The site on the DUF3052 domain-containing protein from Leptolinea posed a mixed chemical problem. Tryptophan, methionine and isoleucine side chains lay among lysines, arginines and an aspartate, so a binder had to cover nonpolar surface while accommodating the charges around it.

Target sequence: MGTPLSKKLQIKAGVTLHVVNVPHNLKEILIKDLEPTPVDFSGLEKPEAILIFVQNRQQVEEKIKQIMSVLKSVSLIWLAYPKGTSGVETDINRDILWKMMASYGYKPARMIAINEIWSGMRFSKI

Starting minibinder, 65 residues in three helices and their loops: QSESEKILERIEKAYNKKFAKADPNDPKKFRKKSRKWLKKLYKKYPKEVLKFLKMIGMYLGDDDD

Computed backbone of the complex, before any changes:
Amino acid sequence: MGTPLSKKLQIKAGVTLHVVNVPHNLKEILIKDLEPTPVDFSGLEKPEAILIFVQNRQQVEEKIKQIMSVLKSVSLIWLAYPKGTSGVETDINRDILWKMMASYGYKPARMIAINEIWSGMRFSKI
Amino acid sequence: QSESEKILERIEKAYNKKFAKADPNDPKKFRKKSRKWLKKLYKKYPKEVLKFLKMIGMYLGDDDD
């Protein structure tokens, strides 16, 4: 039994994780893995912690553009992307995601495994 | 927590410390330096390095060299 996902994501007790663009099949799994951390899939009202799932470059651009105003006020920002070893078809990887986020003024701070398929990368303002 | 798990945790912490200090504009440089560090560490802790690589979805192949 490894370190709990909420601890890997550095989520403090009582803080809600807001999840954007989650794969449908992962919703219930994430709720279980994150217990007792509250998880919100539907809104971004005054978020303290955000996890954004991105499968490709298009999704990075679309999701970051949609929520940039909210991201500027959030200190705990995670992007989840498919691992290079996952076999998932994608045109992003760690280095590409890193460079895309740098163009938005963010730098990587931490990397974790979310599960067998998804890696998580935390970003902070440069 | 087994000794192997303690070593894996130390590898992860060290990797993320290096990750946080990396030049935000040069992920390729970080990738090359971190792979060199992991290859060196592999000589001492092969099981733990392989497990860490699987966790982060990386290979230690010669593709970058």

All structures were generated by a model, and effects on binding were predicted from them, not measured. Each design carried mutations in the best binder so far, called the parent.

The first design introduced I56Y in helix 3, where the isoleucine had only grazed target Met111 and Ser119. In the model, the mutation appeared to improve binding. The tyrosine packed against target Met111 and Ile112, suggesting that its larger ring reached nonpolar surface the isoleucine had left uncovered. This design became the parent.

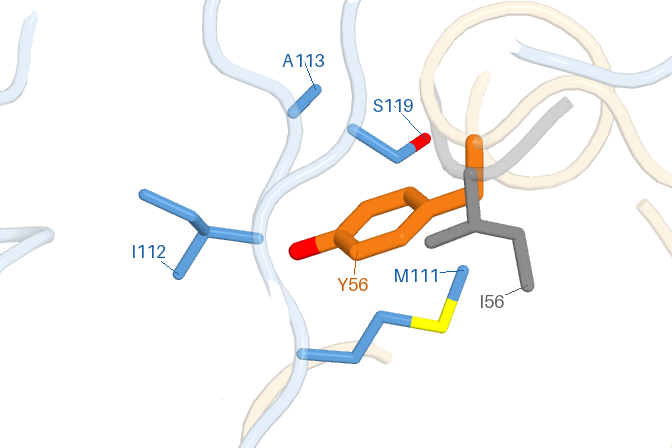
I56Y near target Met111 and Ile112, with the old side chain gray, the new one orange and target residues blue. The close-ups each come from a single predicted structure, whose polar contacts are dashed; the text counts only contacts that most of the models share.

M55E replaced a helix 3 methionine that rested on target Met1 and hydrogen-bonded through its backbone to target Lys83. The predicted effect was probably neutral, and the parent was kept. Glutamate retained the backbone bond but lost the Met1 packing, which may have contributed little.

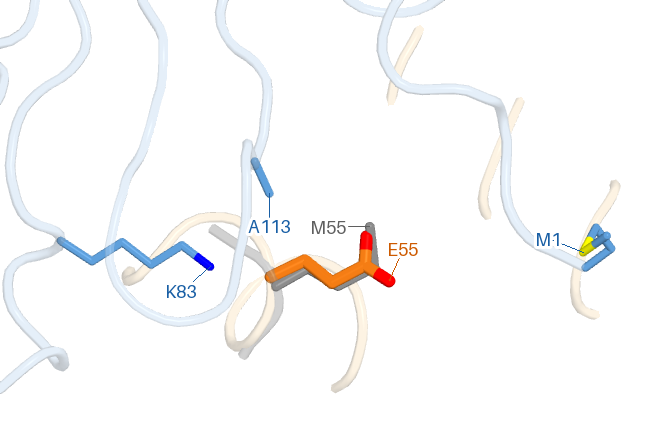
M55E near target Met1, Lys83 and Ala113.

The next design combined P24Y, K28H, R31Q and M58D. Binder Pro24 had contacted target Trp98 and Lys107, binder Arg31 had formed a salt bridge with target Asp95, and the other two were peripheral. Of parent and variant, the parent was predicted to bind far better. The new tyrosine added target Ile126 and the aspartate hydrogen-bonded to target Tyr81, but glutamine gave up the salt bridge, one possible cost among four changes.

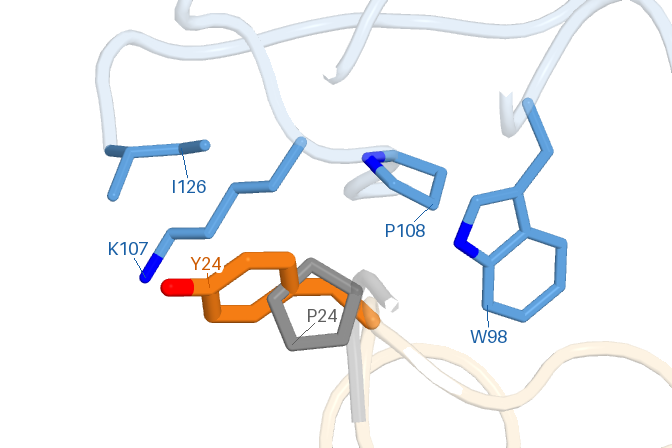
P24Y near target Trp98, Lys107 and Ile126.

E9W, N16K, F30N and Y56F spanned all three helices. In order, the old residues had brushed target Thr3, engaged target Arg110 and the Met111 backbone, covered target Arg94 and Trp98, and covered target Met111 and Ile112. In this variant, the modelled interaction was greatly weakened. No reliable pose emerged, so the cause was unresolved, although stripping an aromatic partner from target Trp98 may have contributed.

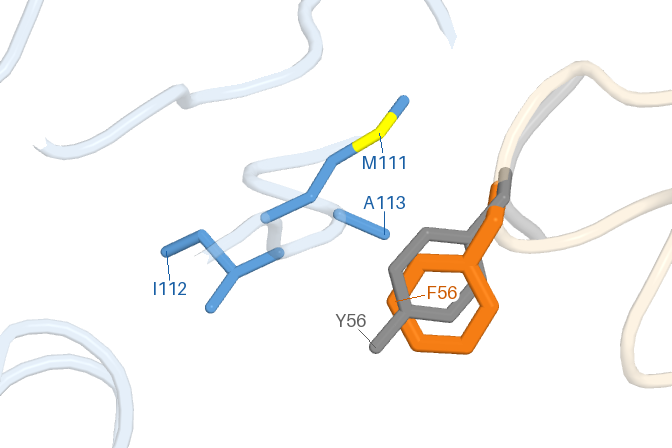
Y56F, overlaid on the parent's pose, near target Met111 and Ile112.

Y15D removed a helix 1 tyrosine that hydrogen-bonded to target Arg94. The predicted outcome was a large loss of affinity, and the binder could not be placed with confidence. Although aspartate complements arginine in charge, it probably lacked the reach and bulk of the tyrosine.

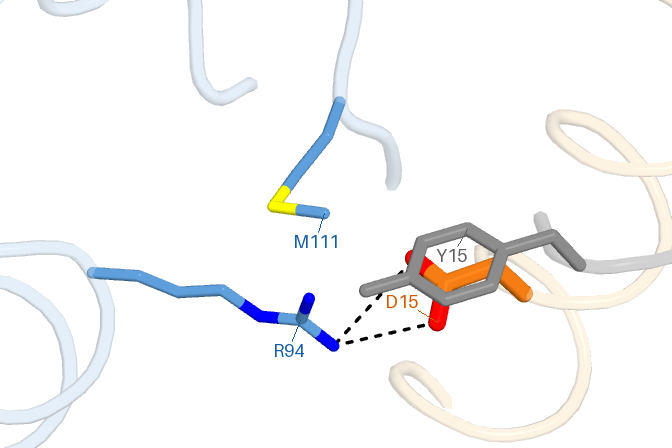
Y15D near target Arg94 and Met111.

A22Y, P27Y, Y56W and D65A followed. Binder Ala22 had lain against target Trp98, binder Pro27 against target Asp95, Trp98 and Lys99, and binder Tyr56 against target Met111 and Ile112; the terminal aspartate had no lasting partner. In the model, these mutations appeared to leave a far poorer binder. Its pose was uncertain, but enlarging three packed residues could have crowded the interface.

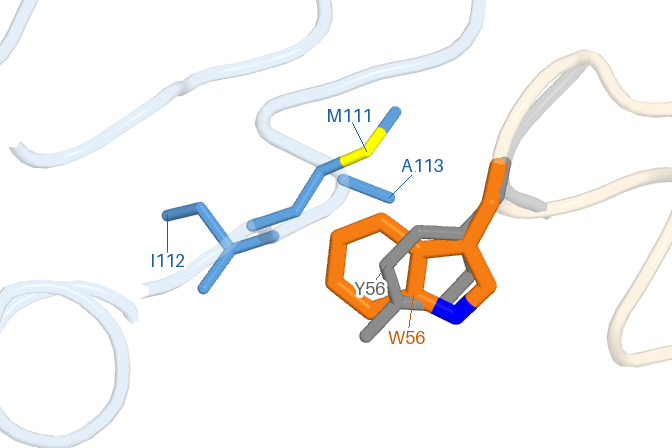
Y56W, overlaid on the parent's pose, near target Met111 and Ile112.

P27E changed only the proline that sat against target Asp95, Trp98 and Lys99. The prediction was a probable impairment, and a large one. Glutamate kept all three contacts and added a salt bridge to target Lys99, so the contacts did not explain the result. Proline's rigid ring may have shaped the beginning of helix 2 to fit the target.

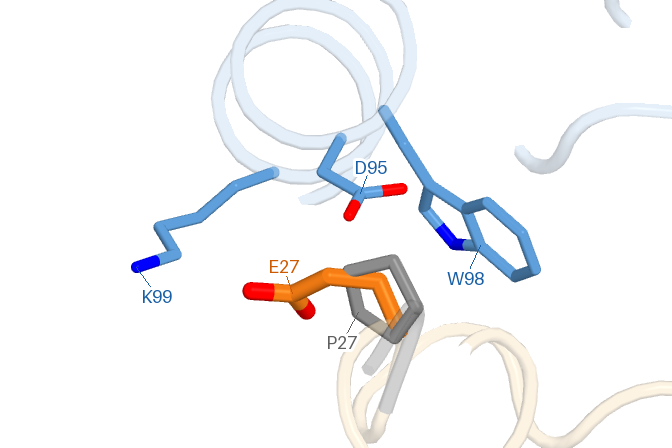
P27E near target Asp95, Trp98 and Lys99.

P27E recurred with F19M, K28E and G57A. Binder Phe19, in helix 1, had covered target Trp98, Pro108 through Met111, and Met121, whereas the lysine and glycine made only glancing contacts. Between variant and parent, the prediction strongly favored the parent. Methionine retained only target Trp98, Pro108 and Met111, though P27E alone could have accounted for the decline.

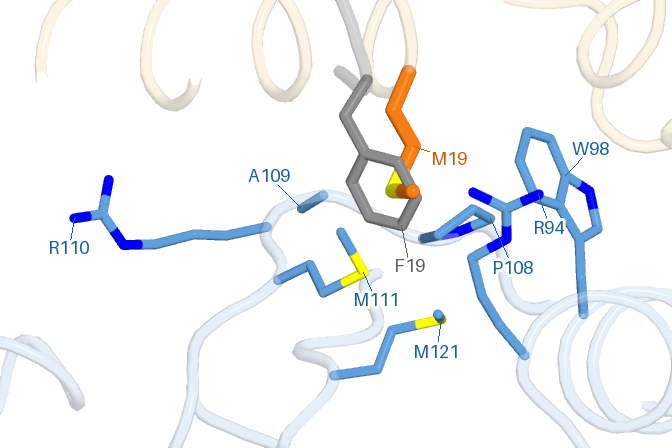
F19M near target Trp98, Pro108, Met111 and Met121.

P24D, P27F, M55D and Y59T replaced both prolines beside target Trp98, the methionine on target Met1 and a loop tyrosine on target Thr85. The computed interaction was much weaker in this variant. No dependable pose was available to interpret, but losing two prolines may have loosened the turn into helix 2.

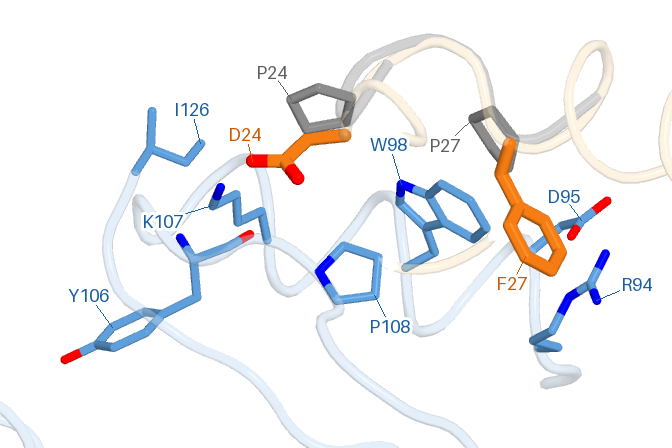
P27F and P24D, overlaid on the parent's pose, near target Asp95, Trp98 and Lys107.

E12A, N16D, M55E and L60G came next. Binder Asn16 had contacted target Arg110 and the Met111 backbone, and binder Met55 had contacted target Met1 and Lys83; the other two lacked stable partners. The predicted outcome was a gain of affinity, and all four mutations were carried forward.

The pose shifted, and binder Asp16 and Glu9 formed salt bridges with target Arg110 and Lys7, respectively. Binder Glu55 hydrogen-bonded to the side chain and backbone of target Thr3 and, through its own backbone, to target Lys8 and Ala113. Binder Tyr56 exchanged target Met111 for Lys8. Better charge pairing and hydrogen bonding plausibly helped, but since M55E alone had been neutral, any benefit from it seemed to depend on its companions.

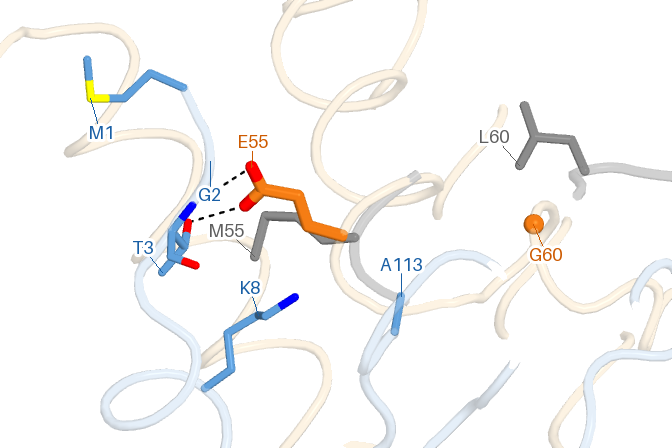
M55E and L60G near target Thr3, Lys8 and Ala113, with the old binder overlaid on the new pose.

A12V, K54R, E55H and Y56E altered two residues that skimmed target Arg110 and Ala113, the glutamate bonded to target Thr3, and the tyrosine on target Lys8 and Ile112. In the model, binding appeared far worse, with no trustworthy pose. Disturbing adjacent polar and aromatic anchors in helix 3 was a likely cause.

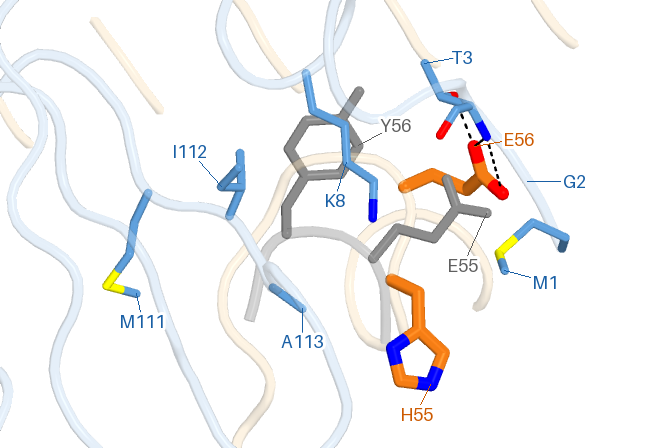
E55H and Y56E near target Thr3, Lys8 and Ile112.

P27L, R31P, E55D and G61N replaced the helix 2 proline on target Trp98, the arginine paired with target Asp95, the glutamate at target Thr3 and an unengaged loop glycine. The prediction pointed to severe impairment. Leucine and aspartate preserved most contacts, but the salt bridge to target Asp95 disappeared. Removing one proline and placing another deeper in helix 2 may also have distorted that helix.

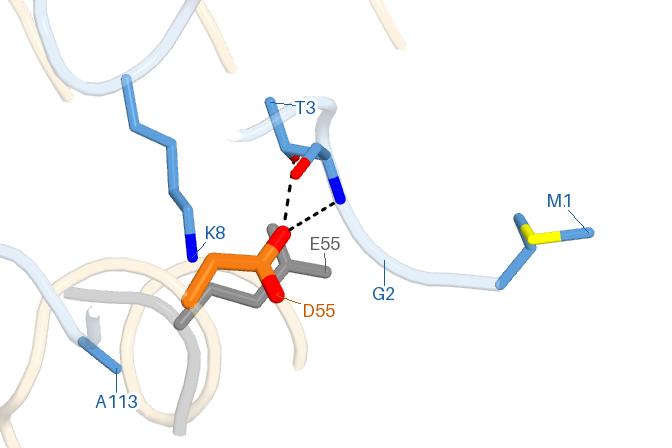
E55D near target Thr3, Lys8 and Ala113.

E55H was then made alone, replacing the carboxylate at target Thr3. Of the two binders, the parent had the better predicted affinity. Histidine hydrogen-bonded to target Lys8 and kept the backbone bond to target Ala113, but lost both bonds to Thr3, suggesting that these mattered in the shifted pose.

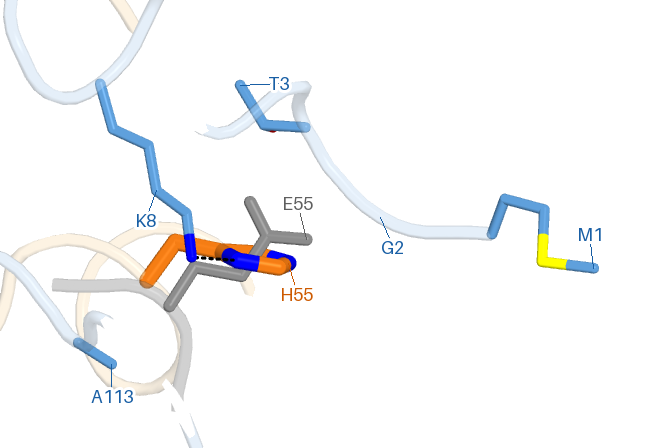
E55H near target Gly2, Thr3, Lys8 and Ala113.

F19W, K28E, R31H and D63T changed the phenylalanine on target Trp98 and Pro108 through Met111, the arginine at target Asp95, and two marginal residues. The modelled interaction was roughly preserved, and the parent stood. Tryptophan covered much of the same patch, while histidine hydrogen-bonded to target Arg94 and Asp95, perhaps compensating for the salt bridge.

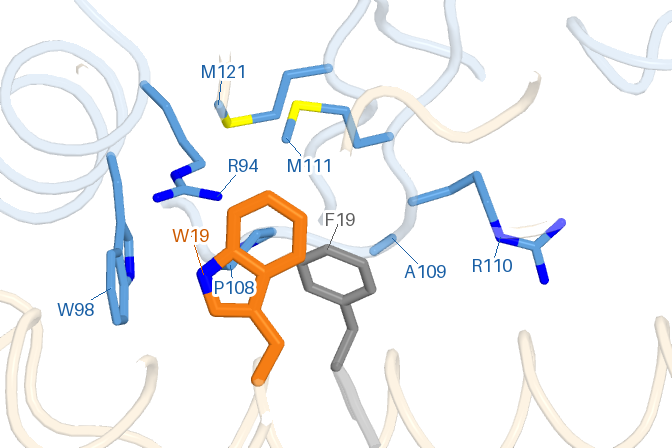
F19W near target Trp98, Pro108, Met111 and Met121.

A14S, F19L, K29A and D65S changed that same phenylalanine and three residues without persistent target contacts. The predicted outcome was higher affinity, and this design became the parent. Leucine touched the same five target residues, and the other three positions stayed off the interface. The contacts therefore left the gain unexplained; a better nonpolar fit and effects within the binder were both possible.

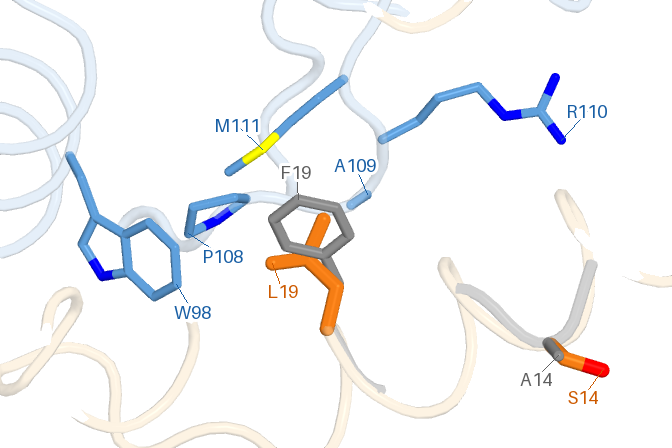
F19L and A14S, with target Trp98 and Pro108 through Met111.

D63E lengthened an acidic residue in the binder's tail that lay against target Arg94. The predicted effect was probably negligible, and the mutation was not retained. Glutamate only brushed target Asn93, implying that the original contact contributed little.

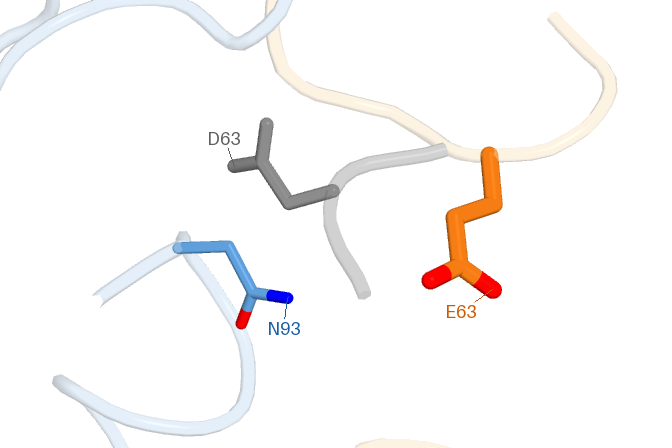
D63E near target Asn93, with the old binder overlaid on the new pose.

E9T, A20E, P27A and E55L replaced, respectively, the salt-bridge partner of target Lys7, an alanine whose backbone bonded to target Lys107, the helix 2 proline on target Trp98 and the glutamate at target Thr3. In this variant, the predicted interaction was sharply weakened, and the model found no convincing placement. Loss of the proline and both carboxylates could have contributed, but their effects were inseparable.

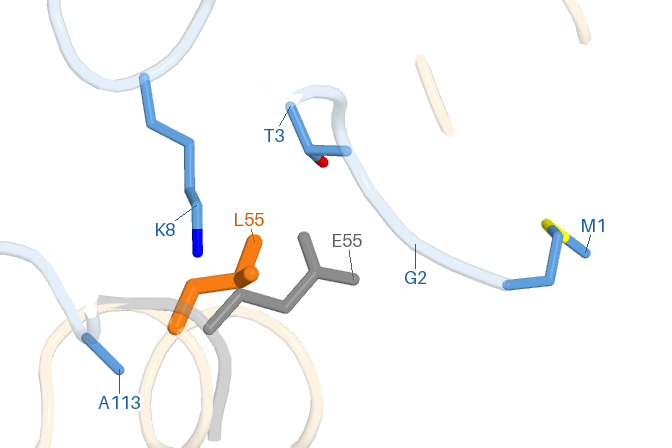
E55L, overlaid on the parent's pose, near target Thr3, Lys8 and Ala113.

The best design overall carried E12A, A14S, N16D, F19L, K29A, M55E, I56Y, L60G and D65S. Its interface was modelled confidently, and it was predicted to bind far better than the starting binder.

Final sequence: QSESEKILERIAKSYDKKLAKADPNDPKAFRKKSRKWLKKLYKKYPKEVLKFLKEYGMYGGDDDS

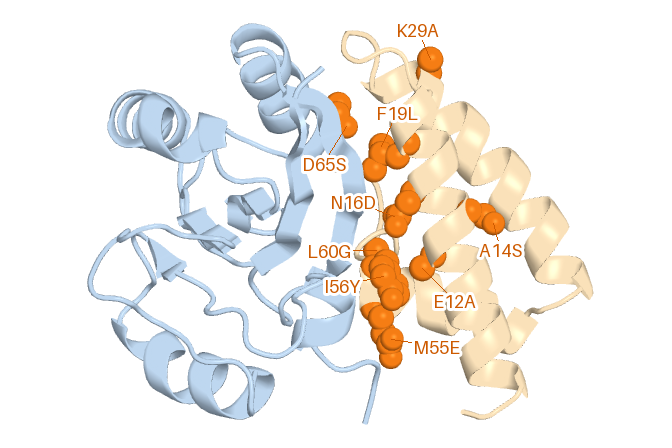
The final complex, with the target pale blue, the binder pale orange and side chains that differ from the start as orange spheres.

Overall, the predictions favored a nonpolar center over target Trp98 and the strand from Pro108 to Met111, supplied by binder Leu19, Ala22, Pro24, Pro27 and Phe30. Binder position 19 also accommodated aromatic rings, and tyrosine at binder position 56, against target Ile112, was the only gain traced to a single mutation. Around this center, the favored design paired binder Glu9 and Asp16 with target Lys7 and Arg110, binder Glu55 with target Thr3, and binder Arg31 with target Asp95, where histidine also seemed tolerable.

The predictions disfavored aspartate in place of binder Tyr15, histidine in place of binder Glu55, and every design lacking binder Pro27, although only P27E isolated that position. Complementary charges appeared useful where they left the packed center intact, and an added salt bridge did not make up for losing that proline.